Nanobody variants against a cellobiose-specific PTS IIB component

A surface with small loop residues, exposed backbone and methionines set among polar side chains poses a mixed chemical problem: a binder must cover the nonpolar groups while leaving the polar ones with hydrogen-bond partners. The site studied here was of this kind. It belonged to the cellobiose-specific IIB component of a phosphotransferase system (PTS) from Lachnospiraceae, and the binder was a nanobody. All structures and outcomes came from computation, and none was measured in an experiment.

Target sequence: MKKIVLICVAGMSTSLLVSHMRDAAKADNYECEINAYPIADAPSVIPKADIVLLGPQVKYMSNKLKNEYPEKIIEAIDMRVYGMIDGKGALAQARRSMEE

Starting nanobody: QLQLQESGPGLVKPSETLSLTCTVSGGSISGKNIVLGWIRQPPGKGLEWIGDILYGGIPFYNPSLENRVTISVDTSKNQFSLKLSSVTAADTAVYYCARASADSGGGNIPAVRGQGTLVTVSS

In silico complex, binder last:
Amino acid sequence: MKKIVLICVAGMSTSLLVSHMRDAAKADNYECEINAYPIADAPSVIPKADIVLLGPQVKYMSNKLKNEYPEKIIEAIDMRVYGMIDGKGALAQARRSMEE
Amino acid sequence: QLQLQESGPGLVKPSETLSLTCTVSGGSISGKNIVLGWIRQPPGKGLEWIGDILYGGIPFYNPSLENRVTISVDTSKNQFSLKLSSVTAADTAVYYCARASADSGGGNIPAVRGQGTLVTVSS
């Protein structure tokens, strides 16, 4: 079971995006966990993640997080996908990066 | 208990500024981890993120709208607002305001939103 972690500031768009991603996973019968956390939780959640997606508000941390967790797949969410709250698109981004 | 209500004109002429206010009751909009935001849904289309404003007044806007959007906070009235300048018919949508707390933990960041208000951009 894959663990997809979003690191974001709080926000309705983030909550909706996670809900839409879960709906897309269910529609594809793709077994995964999808959860969002604030940047302050990064040290406790990134070690357990199969992939980390960064919201636009924390994108500036991308290089630092990649340096701290060089073995982790860490990517900023595509801005068009985030802006459209496109759960299918965000899930597809995660799965492509995990080479599925 | 915690409730959000959008208010503002339902009809705006092209090239003018769309202005909406969100009034929050049953909870504070001031807090270290409070995030206030706006989203919209054009007719027959999906939801679109407009922007957020964090404690301390730091805004984050959708790049496709960035140069037209202003989100501001009035803590004395427990309100926050959206201004979207130079509107066109493409800006016709149901607009929602929202409030969330980043310290909710547990793998989900819960948000409360208003019922939404339709704004039509028409000549």

Numbering ran sequentially along each chain, with no antibody scheme. In the starting model, the binder's framework residue W49 lay against target S13, P56, Y82 and G83, while its three CDR loops gathered around the target segment from V9 to M12. Each candidate was built from and compared with the baseline, meaning the best design up to that point.

1. The first candidate carried V35T/P59A. Binder V35, in CDR1, rested against target A10, while P59 in CDR2 had no lasting contact with the target. The pair was predicted to strengthen binding and became the baseline. T35 kept the packing and added a hydrogen bond to the backbone of target A10. Threonine offers a hydroxyl within nearly the shape of valine, which plausibly suited this exposed loop, although its contribution was not separated from that of P59A.

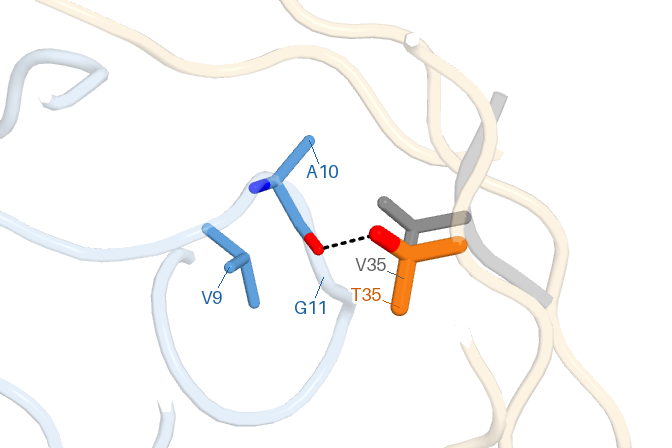
V35T beside target V9, A10 and G11, with the old side chain in gray, the new one in orange and target residues in blue. These views use one predicted model apiece and draw its polar contacts as dashes; the description keeps to bonds found in a majority of the models.

2. In D52T/S104D, the CDR2 aspartate being replaced had formed a hydrogen bond to target Q57, and S104 in CDR3 had no regular partner. Computed binding went down sharply, and the baseline stood. The variant could not be placed reliably on the target. Threonine may have been a poor substitute for the carboxylate, but the added charge at 104 could also have mattered.

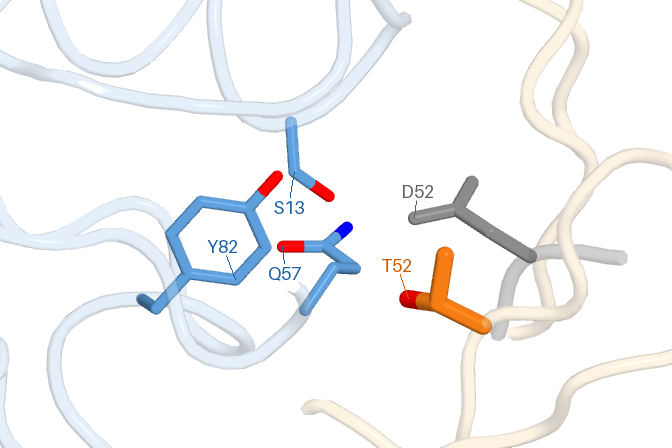
D52T with target S13, Q57 and Y82.

3. F60Q/A100T altered a CDR2 ring that lay against target Q57 and a CDR3 alanine that touched target A10 and G11. It was predicted to destabilize the complex severely and was set aside. No dependable binding geometry emerged. Loss of the flat aromatic surface and crowding of the target loop by a branched side chain were both possible causes.

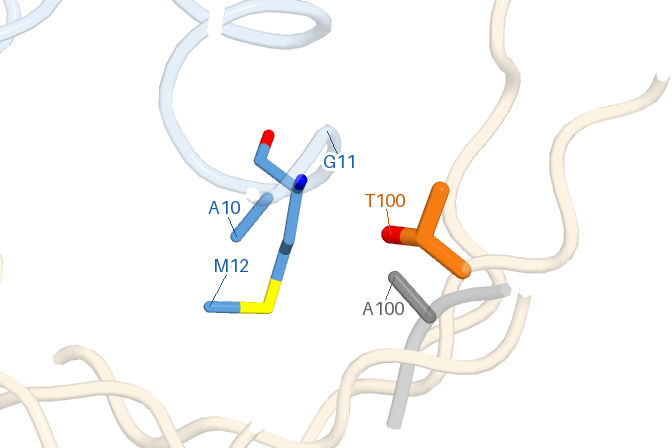
A100T with target A10, G11 and M12.

4. The single substitution G106T replaced a CDR3 glycine that only grazed target A36 and Y37. It was computed to be strongly favorable and was carried forward. T106 itself merely brushed target Y37, but binder S104 gained a hydrogen bond to target D41, and binder I109 gained packing against target T14 and S15. The benefit therefore appeared indirect: threonine allows fewer backbone conformations than glycine and may have settled CDR3 into a better fit.

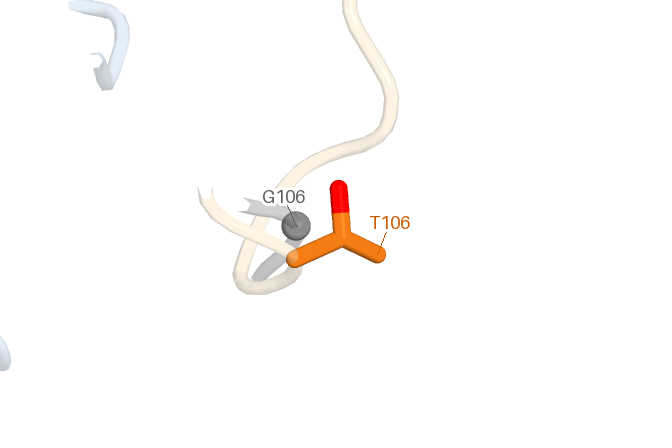
G106T in the binder's CDR3.

5. Next came T35V/D52W. Binder T35 had touched target A10 and G11 and hydrogen-bonded to the A10 backbone, while D52 had bonded to target Q57. The candidate was predicted to weaken binding greatly and was not kept. Its placement was too uncertain for contacts to be read. Both polar groups had been removed, and a bulky indole in place of a short carboxylate seemed the more disruptive change.

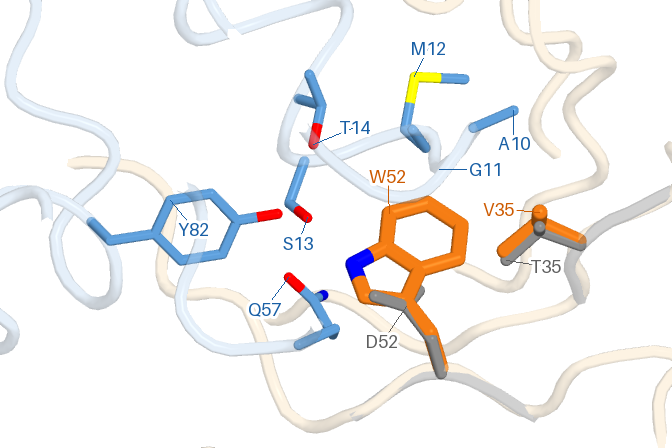
D52W and T35V with the target segment A10 to T14, along with Q57 and Y82.

6. T35S/G107M changed the same threonine together with a CDR3 glycine whose backbone was hydrogen-bonded to that of target A36. Computed binding went down, so neither substitution was retained. S35 touched target A10 without the hydrogen bond, and M107 lay on target N35 and Y37 without the bond to A36. Binder I109 left target T14 and S15 and met C8, while framework I39 and L47 reached target M12 and L16. The new packing apparently did not repay the lost interactions.

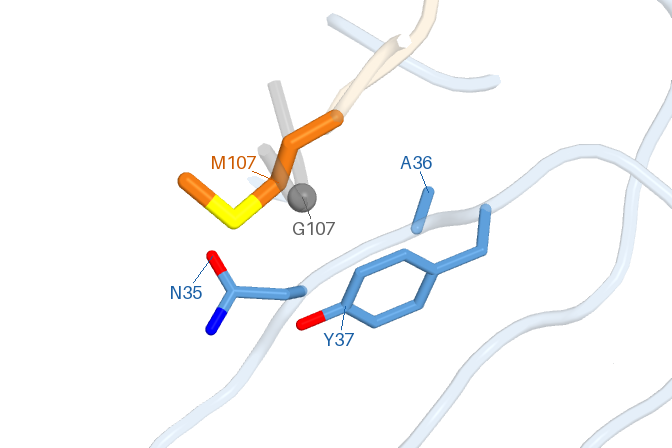
G107M with target N35, A36 and Y37.

7. A100W put the largest side chain where a binder methyl group had rested on target G11. The substitution was computed to be highly unfavorable and was dropped. No trustworthy model of the complex resulted. Because glycine has no side chain, the alanine had been packing directly on target backbone, which probably left no room for an indole.

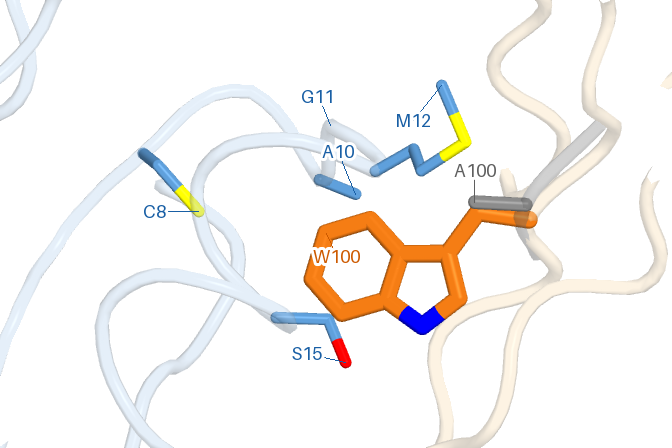
A100W with target C8, A10, G11, M12 and S15.

8. I109L moved the branch point of a CDR3 side chain that touched target A10, T14, S15 and A36, at a residue that also made a backbone hydrogen bond to S15. It was predicted to impair binding, and isoleucine stayed. Leucine kept the hydrogen bond but lost the packing on target S15. Binder T35 also lost target G11, although framework L47 gained target L16. The two side chains are similarly hydrophobic, so shape was the likely difference.

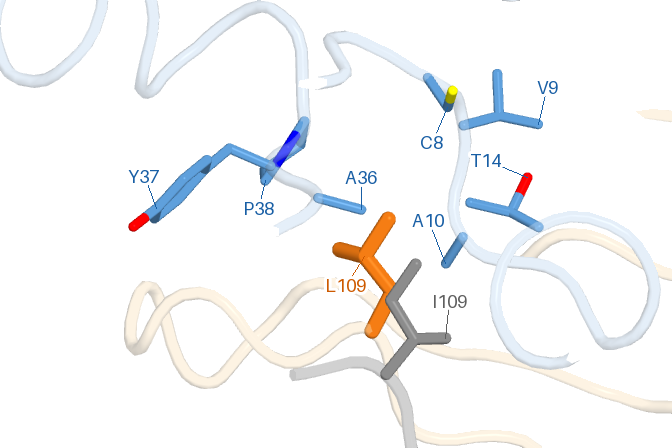
I109L with nearby target residues including A10, T14, A36 and Y37.

9. F60Y/G107E added a hydroxyl to the binder ring on target Q57 and replaced the glycine bonded to the backbone of target A36. The pair was predicted to destabilize the complex and was not adopted. Y60 still touched target Q57. E107 packed against target N35 and Y37 and hydrogen-bonded to N35, while the backbone bond to A36 passed to binder N108. Binder I109 lost target T14 and S15, and T35 lost target G11. The resemblance to candidate 6 suggested that a long side chain at 107 displaced CDR3, though neither candidate isolated that effect.

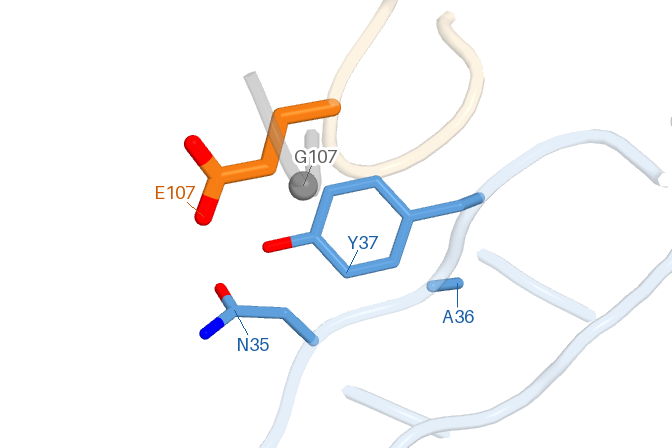
G107E with target N35, A36 and Y37.

10. N33L exchanged a CDR1 amide, in marginal contact with target A10, for a nonpolar side chain. Computed binding was essentially unchanged, and the baseline kept asparagine. Leucine likewise only skimmed target A10, so the position probably lay too far toward the rim for added hydrophobicity to count.

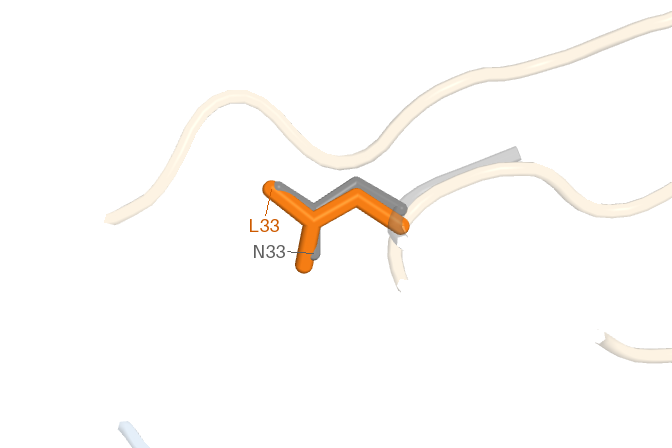
N33L in the binder's CDR1.

11. L54I/P110F combined a change in CDR2, where leucine lay against target V9, with one at a CDR3 proline that had no persistent target contact. Computed binding went up, and both substitutions entered the baseline. I54 made only faint contact with target V9 and F110 found no steady partner, but binder T35 and F60 now both reached V9. Meanwhile, binder G107 lost its bond to target A36, and I109 lost its bond to target S15 and its packing on A36. Repacking around target V9 may have helped, but these mixed changes did not clearly explain the gain.

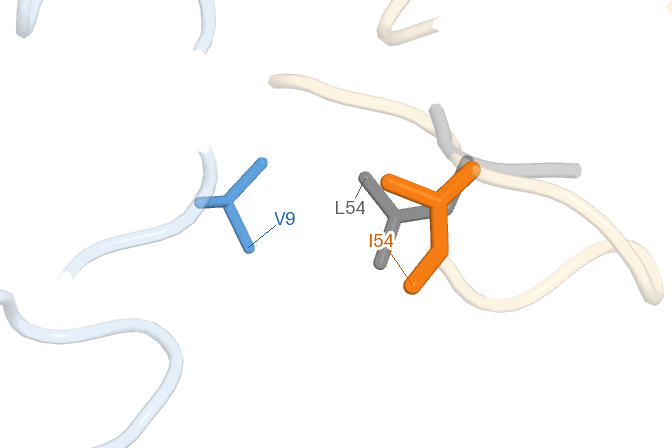
L54I with target V9.

12. D52S shortened and neutralized a binder residue that, in this baseline, only lightly touched target Q57 and Y82. It was predicted to weaken binding drastically, and aspartate remained. The variant had no well-defined position on the target. Such slight contacts could not account for so large a loss, so the carboxylate may have supported the binder's own conformation or the local electrostatics.

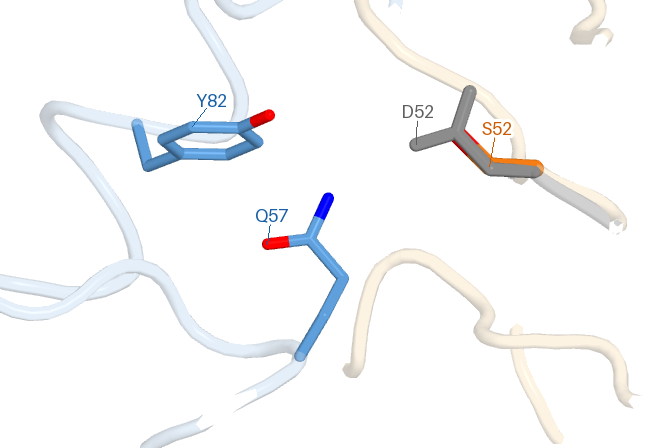
D52S with target Q57 and Y82.

13. G105K/I109L lay wholly in CDR3, where G105 made a backbone hydrogen bond to target D41 and I109 contacted target A10, T14 and S15. The combination was computed to be very unfavorable and was discarded. L109 preserved those contacts, but K105 had no stable partner, and binder S104 also lost its bond to target D41. Lysine thus formed no salt bridge with the nearby acid and may have disturbed a turn that needed glycine. Leucine, already unfavorable alone, could have shared the blame.

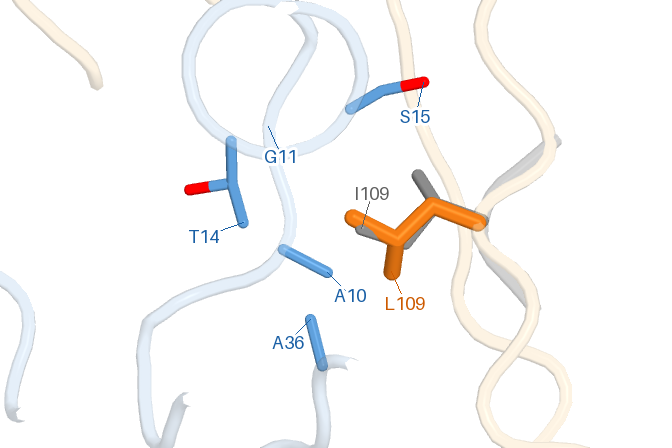
I109L with target A10, G11, T14, S15 and A36.

14. A100Y/V112I enlarged two CDR3 residues, the alanine on target G11 and a valine just within reach of target M12. Computed binding went down steeply, leaving the baseline in place. No credible arrangement of the complex was obtained. As with tryptophan, a ring at 100 probably crowded the target backbone, although an effect of V112I could not be excluded.

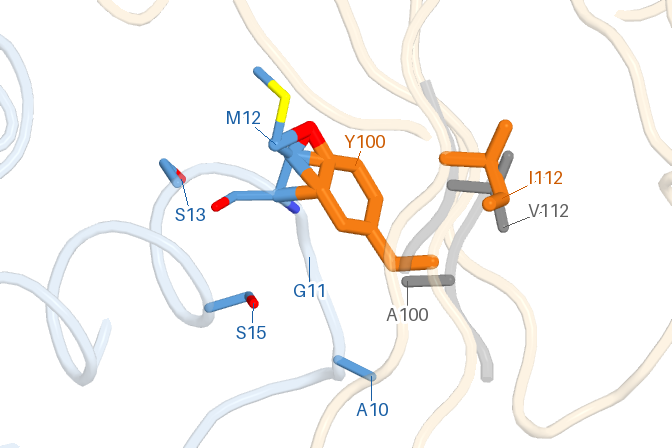
A100Y and V112I with target A10, G11, M12, S13 and S15.

15. F60M/A98R replaced the binder ring spanning target V9 and Q57 and the CDR3 alanine against target M12. It was predicted to impair binding severely and was not carried forward. The bound geometry was uncertain. A long, charged arginine seemed ill suited to a close contact with methionine, and a flexible chain at 60 may not have reproduced the ring's packing.

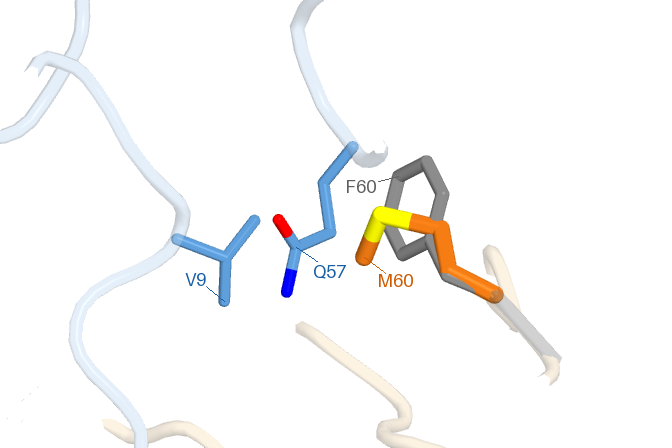
F60M with target V9 and Q57.

16. In T35V/D103E, the binder threonine had touched target V9, A10 and G11, by now without a hydrogen bond, and D103 in CDR3 had no consistent contact. The pair was computed to be about neutral, and the baseline was retained. V35 packed against target V9 and G11, while E103 just reached target D41. With no hydrogen bond to lose, valine's similar shape was probably sufficient.

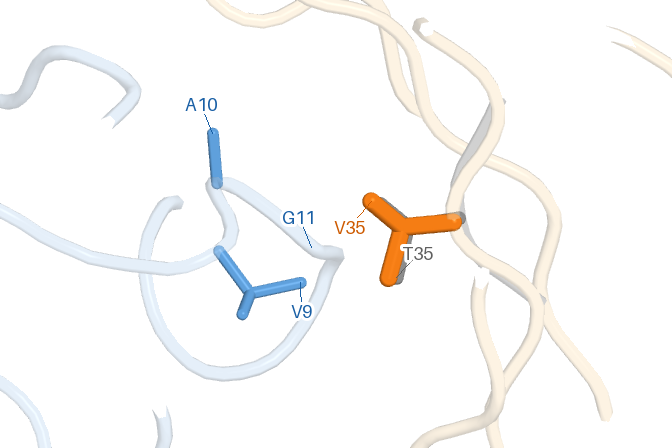
T35V with target V9, A10 and G11.

The best design overall was candidate 11, which carried V35T/L54I/P59A/G106T/P110F and was predicted to bind far more strongly than the start, with a confidently modelled interface.

Final nanobody: QLQLQESGPGLVKPSETLSLTCTVSGGSISGKNITLGWIRQPPGKGLEWIGDIIYGGIAFYNPSLENRVTISVDTSKNQFSLKLSSVTAADTAVYYCARASADSGTGNIFAVRGQGTLVTVSS

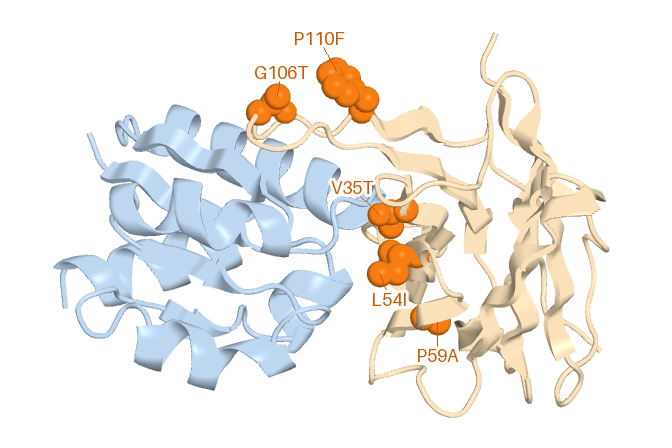
The whole final complex, with the target in pale blue, the binder in pale orange and side chains that differ from the start as orange spheres.

The predictions favored a binder that fitted closely around the target segment from V9 to M12. Small alanines at binder positions 98 and 100 met target M12 and G11, with binder A111 and R113 also covering M12. A compact, beta-branched residue suited position 35, and isoleucine suited 109 better than leucine, against target A10, T14 and S15. Binder F60 spanned target V9 and Q57, although it was never varied alone. Framework W49 and P63, which were never varied, covered the patch around target M79, and W49 made a backbone hydrogen bond with target G83.

The predictions also favored aspartate at binder position 52, despite its sparse final contacts, and threonine at 106, with S104 and G105 hydrogen-bonded to target D41. They argued against replacing D52 or putting bulk at 100 and, on the weaker evidence of paired substitutions, against arginine at 98 or long side chains in place of the glycines at 105 and 107.